Side-chain swaps in a minibinder against a Leptospira histidine kinase

A tyrosine near the start of a helix is the landmark of this site on a Leptospira histidine kinase. It sits beside an arginine, where a largely hydrophobic helical face runs alongside the edge of a beta strand. All structures and binding outcomes here are predictions from modelled complexes, not measurements.

The target, possibly a single domain of the kinase: MAKSFQDLDQKLTELIQTRSQITLQSSRMNSKLEHYVLKVITEILTKVGQTRYIEMLYTITKEMSINGVKANQKRVFFEDEGLDIRNPEHYEKGITAFKAKFSEKMVDEYGKRCLARGISVKLNITYTNEGLVVEVTNNTPVIQEEEERMREKNEKGNVI

The starting 63-residue minibinder: MYVIEYTRRSPDGSTTRTTLEFTDRDAYFAEAMRLARDEDVPLELRIPDGGFWIVLRLFRALS

In silico complex, binder last:
């Protein structure tokens, strides 16, 4: 994975220029993912001639992705501690414990646990010269609905 | 003029559509961020600008 970052950069640029949809997926939000989110948004908006939106769209998309990753890790924390996030007493106890325990090492650990359970944040951008759709999906592995949408829409290309 | 349009789904399956209008870009941006962070899914934000549009959708499966 690490040795393929430059290869991924090159492939991603090619996909952005030749397709109409890009998907990024991650169980954690780190500097590498932030780099790719910025790259995708910058290159897509440059392609469609709307560079004035780069900073705004990146900022919103990053916050949505960060919040999604945190929500995923919180879910896994509640499951591992045997706490029901829907129970108000469990929720309050779990949130307090989650905040008290969350350190850089714990962020990495829960990222691994999310990955092992197929829990991730998925960022999908579909774009044309007339507009774009940014979709952030939380807590969901690839599901049948998303696969059907990808099969139905993709006149201009697919992200593998 | 800045516009946010979003759809909220009630527990009974019905939907409501809300349109917010802003003249202040900072207020518009702050509200878009708040909706993206705080509202339950599905959330669809529409940002029209002349002949171009941006739609932001948040799919949150955790409840």
């Amino acid at each position: 994975m690490a040795k393929s970052f430059q290869d991924l950069d090159q492939k991603l640029t090619e996909l952005i220029q030749t397709r109409s949809q890009i998907t990024l997926q991650s169980s954690r939000m780190n500097s590498k993912l932030e780099h790719y989110v910025l790259k995708v948004i910058t290159e897509i908006l440059t392609k469609v001639g709307q560079t004035r939106y780069i900073e705004m769209l990146y900022t919103i998309t990053k916050e949505m992705s960060i919040n999604g990753v945190k929500a995923n890790q919180k879910r896994v924390f509640f499951e591992d501690e045997g706490l029901d996030i829907r129970n108000p007493e469990h929720y309050e106890k779990g949130i307090t414990a989650f905040k008290a325990k969350f350190s850089e090492k714990m962020v990495d650990e829960y990222g691994k646990r999310c990955l092992a359970r197929g829990i991730s944040v998925k960022l999908n951008i579909t774009y044309t010269n007339e507009g774009l759709v940014v979709e952030v999906t939380n807590n969901t592995p690839v599901i049948q609905e998303e696969e059907e949408r990808m099969r139905e829409k993709n006149e201009k290309g697919n992200v593998i | 003029m800045y516009v946010i349009e979003y759809t909220r789904r009630s527990p009974d399956g019905s939907t409501t559509r809300t349109t917010l209008e802003f003249t202040d870009r900072d207020a518009y941006f702050a509200e878009a961020m708040r909706l993206a962070r705080d509202e339950d899914v599905p959330l669809e934000l529409r940002i029209p600008d002349g002949g171009f549009w941006i739609v932001l959708r948040l799919f949150r499966a955790l409840s």

The binder lays its first helix against the target's helical face and pairs its fourth strand with the target's strand. Each mutant is made from, and compared with, the best design so far, called the reference.

Is the interaction with the target likely to be reinforced by A36R? Binder A36, in the first helix, rests against target M64.

Result: No, it is likely undermined. The mutant has no reliable modelled placement, perhaps because a long, charged arginine fits poorly where alanine meets the target helix.

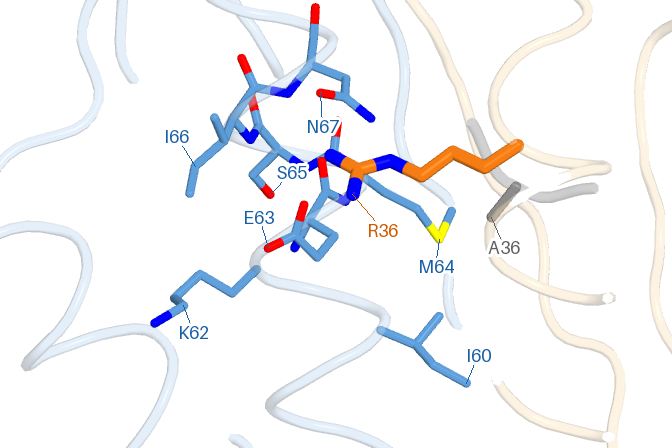
A36R laid onto the reference pose near target E63, M64 and N67, with the old side chain gray, the new one orange and target residues blue. Each close-up shows one of several predicted models, with close polar atoms joined by dashes; the text follows the consensus of the predictions, so the two can differ.

Is W53M+I54Y likely to hurt the interaction? In the binder's fourth strand, W53 lies along target E130 to V133 and makes backbone hydrogen bonds with E130 and L132. Binder I54 touches target Y53 and L132.

Result: No, the interaction probably stays about the same, and the swaps are not kept. Binder M53 retains only the backbone bond to target E130, while Y54 meets target L57 and L132. Target Y53 trades binder D49 for binder Y2 and I47, so gains and losses may cancel.

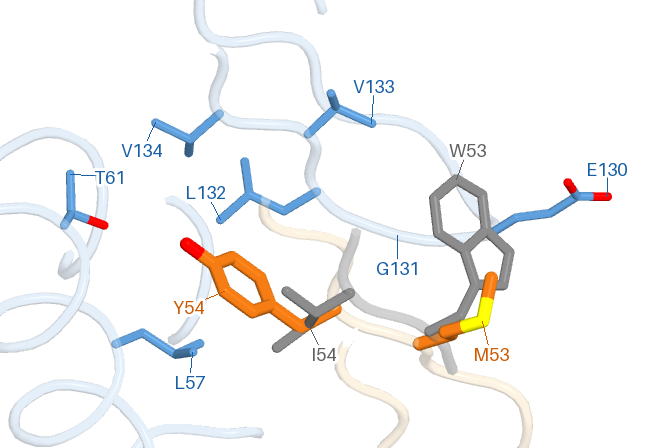
W53M+I54Y with target L57, T61 and E130 to V134.

Is W53R expected to be worse at binding than the reference? Besides its packing and strand pairing, binder W53 has a further hydrogen bond to the backbone of target E130.

Result: No, it is predicted to be better, and it becomes the reference. Binder R53 keeps the backbone pairing with target E130 and L132 and gives up the rest. The large ring therefore seems dispensable, although the contacts do not explain the gain.

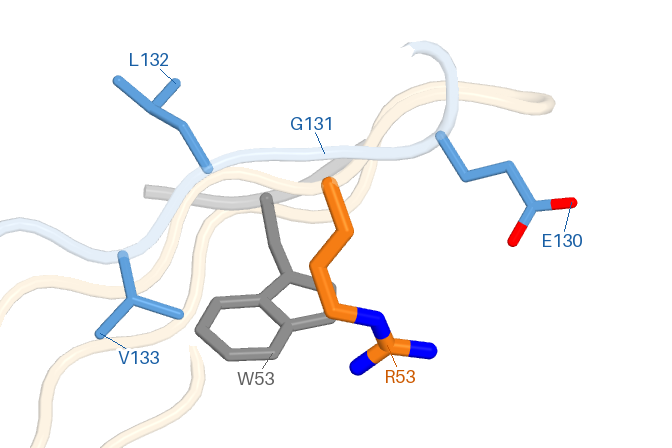
W53R beside target E130, G131, L132 and V133.

Is modelled binding preserved, improved or reduced following R60L? Binder R60, in the loop after the fourth strand, only grazes target N138.

Result: Predicted binding is reduced, and the mutant's position on the target is uncertain. So faint an original contact does not account for the loss.

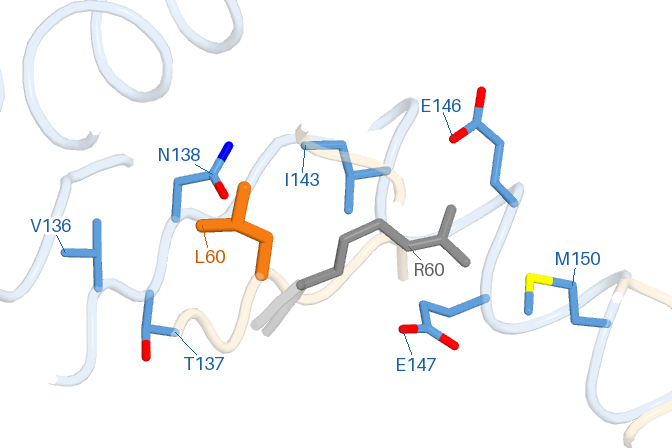
R60L laid onto the reference pose near target N138, E146 and E147.

How does D38R+L56V change predicted binding? Binder D38, in the first helix, has no lasting target contact, while L56, in the fourth strand, sits against target L57 and I60.

Result: It is expected to erode binding, and no dependable pose emerges. Valine may be too short to replace leucine against these hydrophobic residues, but the charge reversal could also contribute.

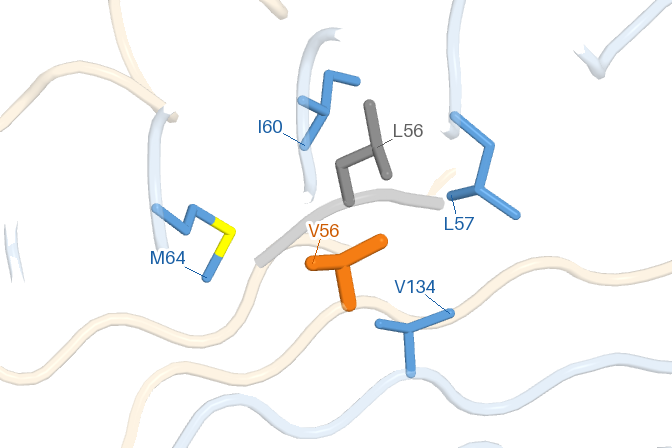
L56V among target L57, I60, M64 and V134.

Is F29D+P42G likely to reinforce the interaction? Binder F29, in the first helix, covers target M56, T59 and I60, whereas loop residue P42 makes no consistent contact.

Result: No, it likely undermines it. Binder D29 only brushes target M56, and G42 remains unengaged. Binder E39 gains a salt bridge to target K74 and I47 meets target Y53, but D49 loses its hydrogen bond to that tyrosine. A charge on a hydrophobic patch is a plausible cause, though glycine may also loosen the binder.

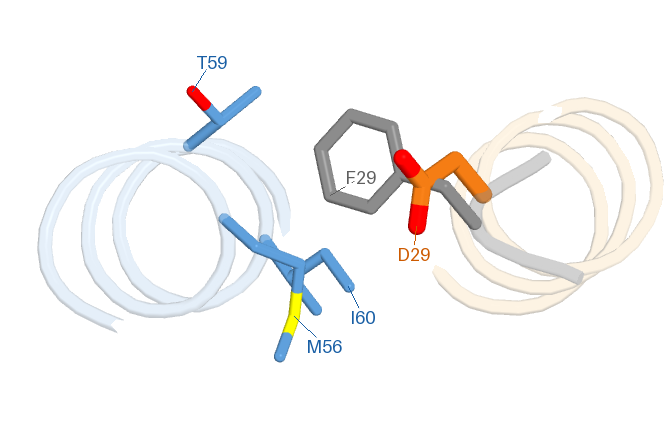
F29D facing target M56, T59 and I60.

Is F52I+V55M predicted to bind less well than the reference? Binder loop residue F52 nestles among target V48, Q50 and N129 to L132. In the fourth strand, V55 touches target V133 and pairs with the backbone of L132 and V134.

Result: Yes, it is predicted to be worse. The complex is too uncertain to read new contacts from. Losing the broad aromatic surface may matter, but the two swaps cannot be separated here.

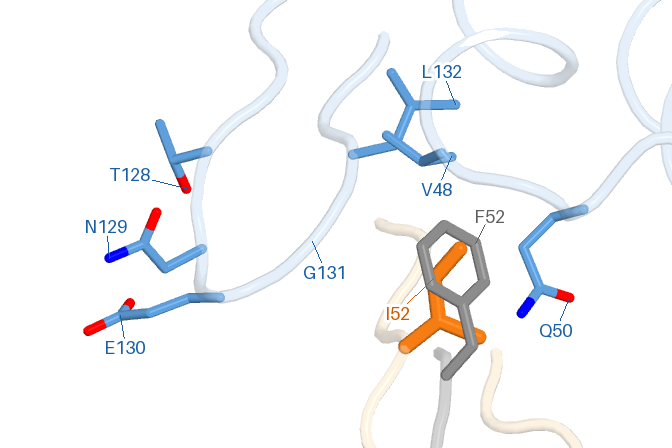
F52I near target V48, Q50 and T128 to L132.

Is R25A expected to preserve, improve or reduce binding? Binder R25, in the first helix, makes only glancing contact with target R52.

Result: It reduces computed binding and leaves no well-defined placement. That slight contact offers little explanation, which cautions against assuming that a peripheral residue is free to change.

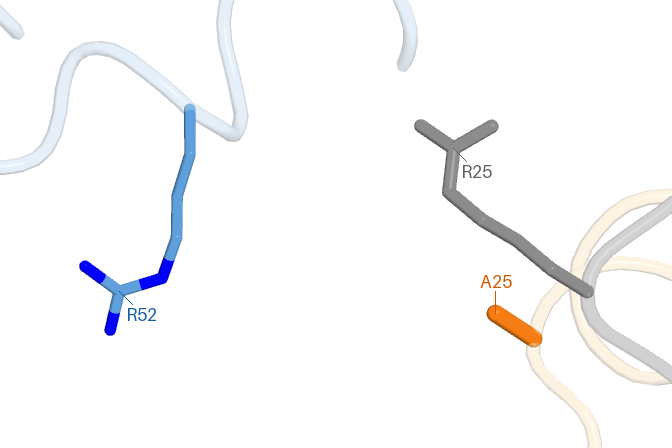
R25A beside target R52.

What does F52T+R53V do to modelled binding? Binder F52 fills the space between target V48, Q50 and N129 to L132, and R53 pairs with the backbone of target E130 and L132.

Result: It erodes predicted binding, with no trustworthy pose. Small, polar threonine is probably a poor substitute for the ring, although valine's share in the loss is unknown.

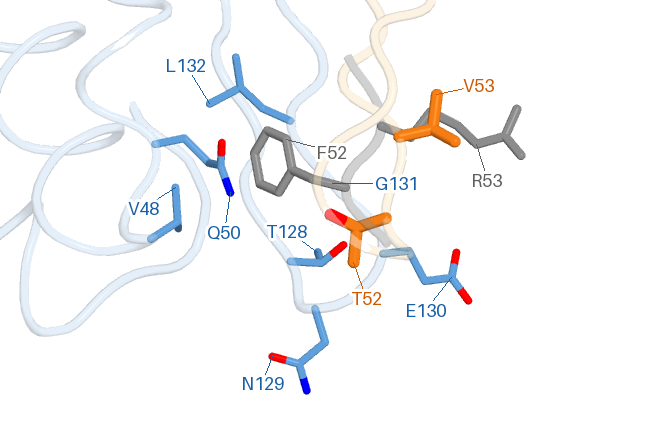
F52T+R53V with target V48, Q50 and T128 to L132.

Is the interaction likely to be reinforced by D49Y? Binder loop residue D49 forms a salt bridge with target R52, and both touches and hydrogen-bonds to target Y53.

Result: No, it is likely undermined severely, and the binder cannot be placed with confidence. Tyrosine cannot supply the salt bridge, and its bulk may crowd a spot suited to a small acid.

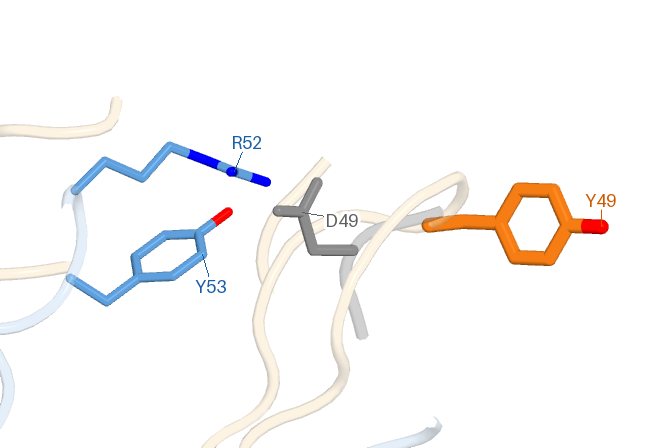
D49Y next to target R52 and Y53.

Would P11T+D49W be likely to hurt the interaction? Binder P11 lies in a loop without regular target contact, while D49 engages target R52 and Y53.

Result: Yes, it likely hurts, and the modelled arrangement is again unreliable. This agrees with D49Y in suggesting that a large neutral ring cannot stand in for the aspartate, though P11T may play a part.

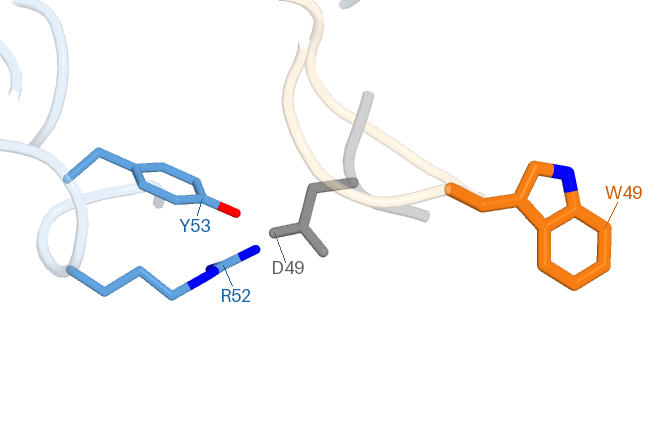
D49W next to target R52 and Y53.

Is F52I alone predicted to be worse at binding than the reference? The ring of binder F52 spans target V48, Q50 and N129 to L132.

Result: Yes, it is computed to be worse. Binder I52 reaches only target Q50, and the pose shifts. Binder R53 loses its backbone bond to target E130, and I47 replaces D49 against target Y53. Hydrophobicity alone seems insufficient: the flat ring may help seat the neighbouring strand.

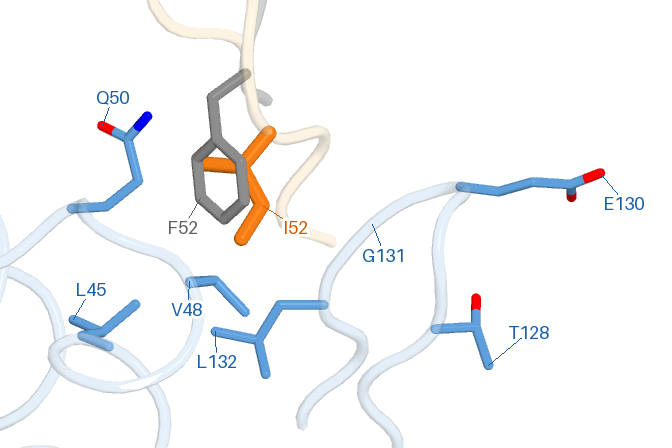
F52I among target L45, V48, Q50 and E130 to L132.

Is computed binding preserved, improved or reduced following Y28F+L58N? Binder Y28, in the first helix, leans on target M56, and L58, just past the fourth strand, touches target V136.

Result: Predicted binding is greatly improved, and both swaps join W53R in the reference. Binder F28 and N58 keep the same partners. Elsewhere, binder R37 gains a salt bridge with target E63, and binder L43 and L45 meet target M64, while V55 loses contact with target V133. The binder may settle more snugly against the target helix, but neither swap can be credited alone.

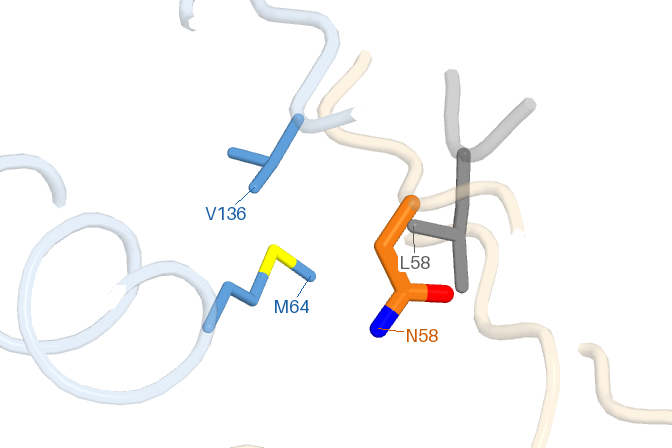
L58N with target M64 and V136.

How does L56V on its own change predicted binding? Binder L56 now reaches from the fourth strand to target L57, I60 and V134.

Result: It erodes modelled binding. Binder V56 touches target M64 and V134 but no longer L57 or I60. Binder L45 also parts from target M64, and I54 from target L57. Leucine's extra length probably helps fill the space between the target's strand and helix.

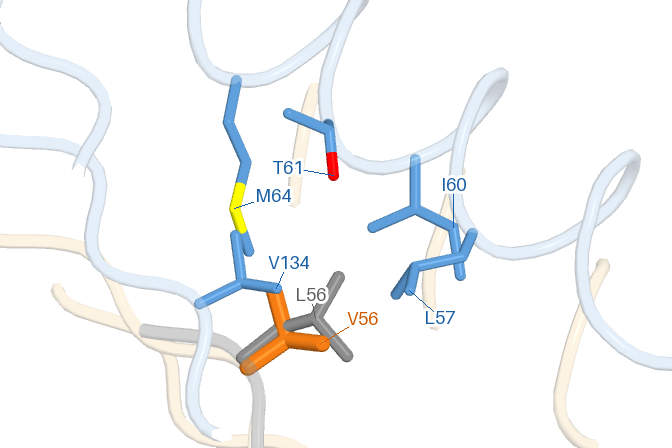
L56V among target L57, I60, T61, M64 and V134.

Is R57S+F59N likely to reinforce the interaction? In the fourth strand, binder R57 forms a salt bridge with target E135 and pairs with the backbone of V134 and V136. In the following loop, F59 lies against target E135 and makes a backbone bond with V136.

Result: Yes, it is likely reinforced, and this mutant becomes the reference. Binder S57 keeps the strand pairing without the salt bridge, and N59 now touches and hydrogen-bonds to target T137. Binder L56 gains target M64, while A36, D49 and N58 lose contacts with target N67, Y53 and V136, respectively. Small polar groups may suit this end of the strand, although the swaps are not tested separately.

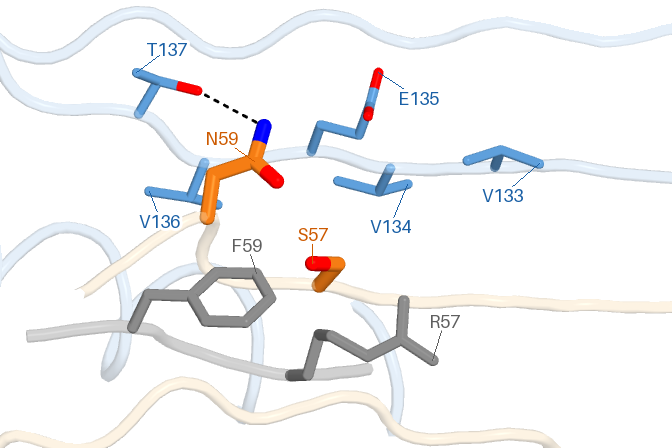
R57S+F59N along target V133 to T137.

Is F52E likely to hurt the interaction? Binder F52 is now cradled by target L45, V48, Q50 and N129 to L132.

Result: Yes, it likely hurts a great deal. Binder E52 merely skims target G131, and the binder moves. Binder R53 loses its backbone bond to target E130 and binder L45 leaves target M64, while new contacts form with target N67 and V133. A carboxylate is probably costly to bury in this partly hydrophobic pocket.

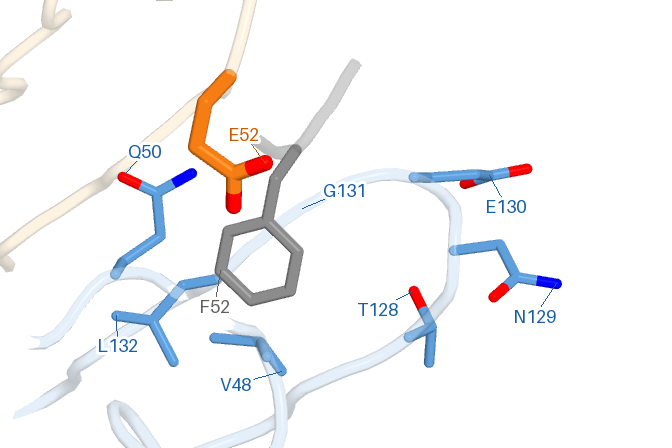
F52E near target V48, Q50 and T128 to L132.

The best design overall carries Y28F+W53R+R57S+L58N+F59N. Its interface is confidently modelled, and it is predicted to bind far better than the starting design.

Its sequence: MYVIEYTRRSPDGSTTRTTLEFTDRDAFFAEAMRLARDEDVPLELRIPDGGFRIVLSNNRALS

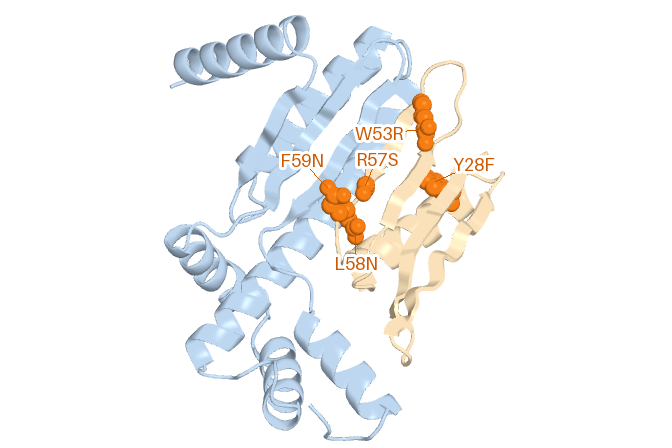
The whole final complex, with the target pale blue, the binder pale orange and side chains that differ from the start as orange spheres.

The predictions favor a binder that extends the target's sheet while covering the adjacent helix. Binder positions 53, 55 and 57 pair through their backbones with target E130, L132, V134 and V136, with arginine, valine and serine as side chains. Phenylalanine at binder position 52 anchors one end, and asparagines at 58 and 59, each introduced alongside another swap, are accommodated at the other.

Against target Y53, M56, L57, I60 and M64, the models favor hydrophobic side chains: binder F28, F29, M33, L43, L45, I47, I54 and L56. Beside these, binder A36 stays small and R37 supplies a positive charge for target E63.

The predictions argue against replacing the ring of binder F52 with a branched or acidic side chain, shortening L56, or putting arginine at position 36, and, less directly, against an acid at 29. They also favor keeping binder D49 over a bulky aromatic, although it is not among the final design's main contacts, and retaining R25 and R60, whose replacement lowers predicted binding despite their faint contacts when tested.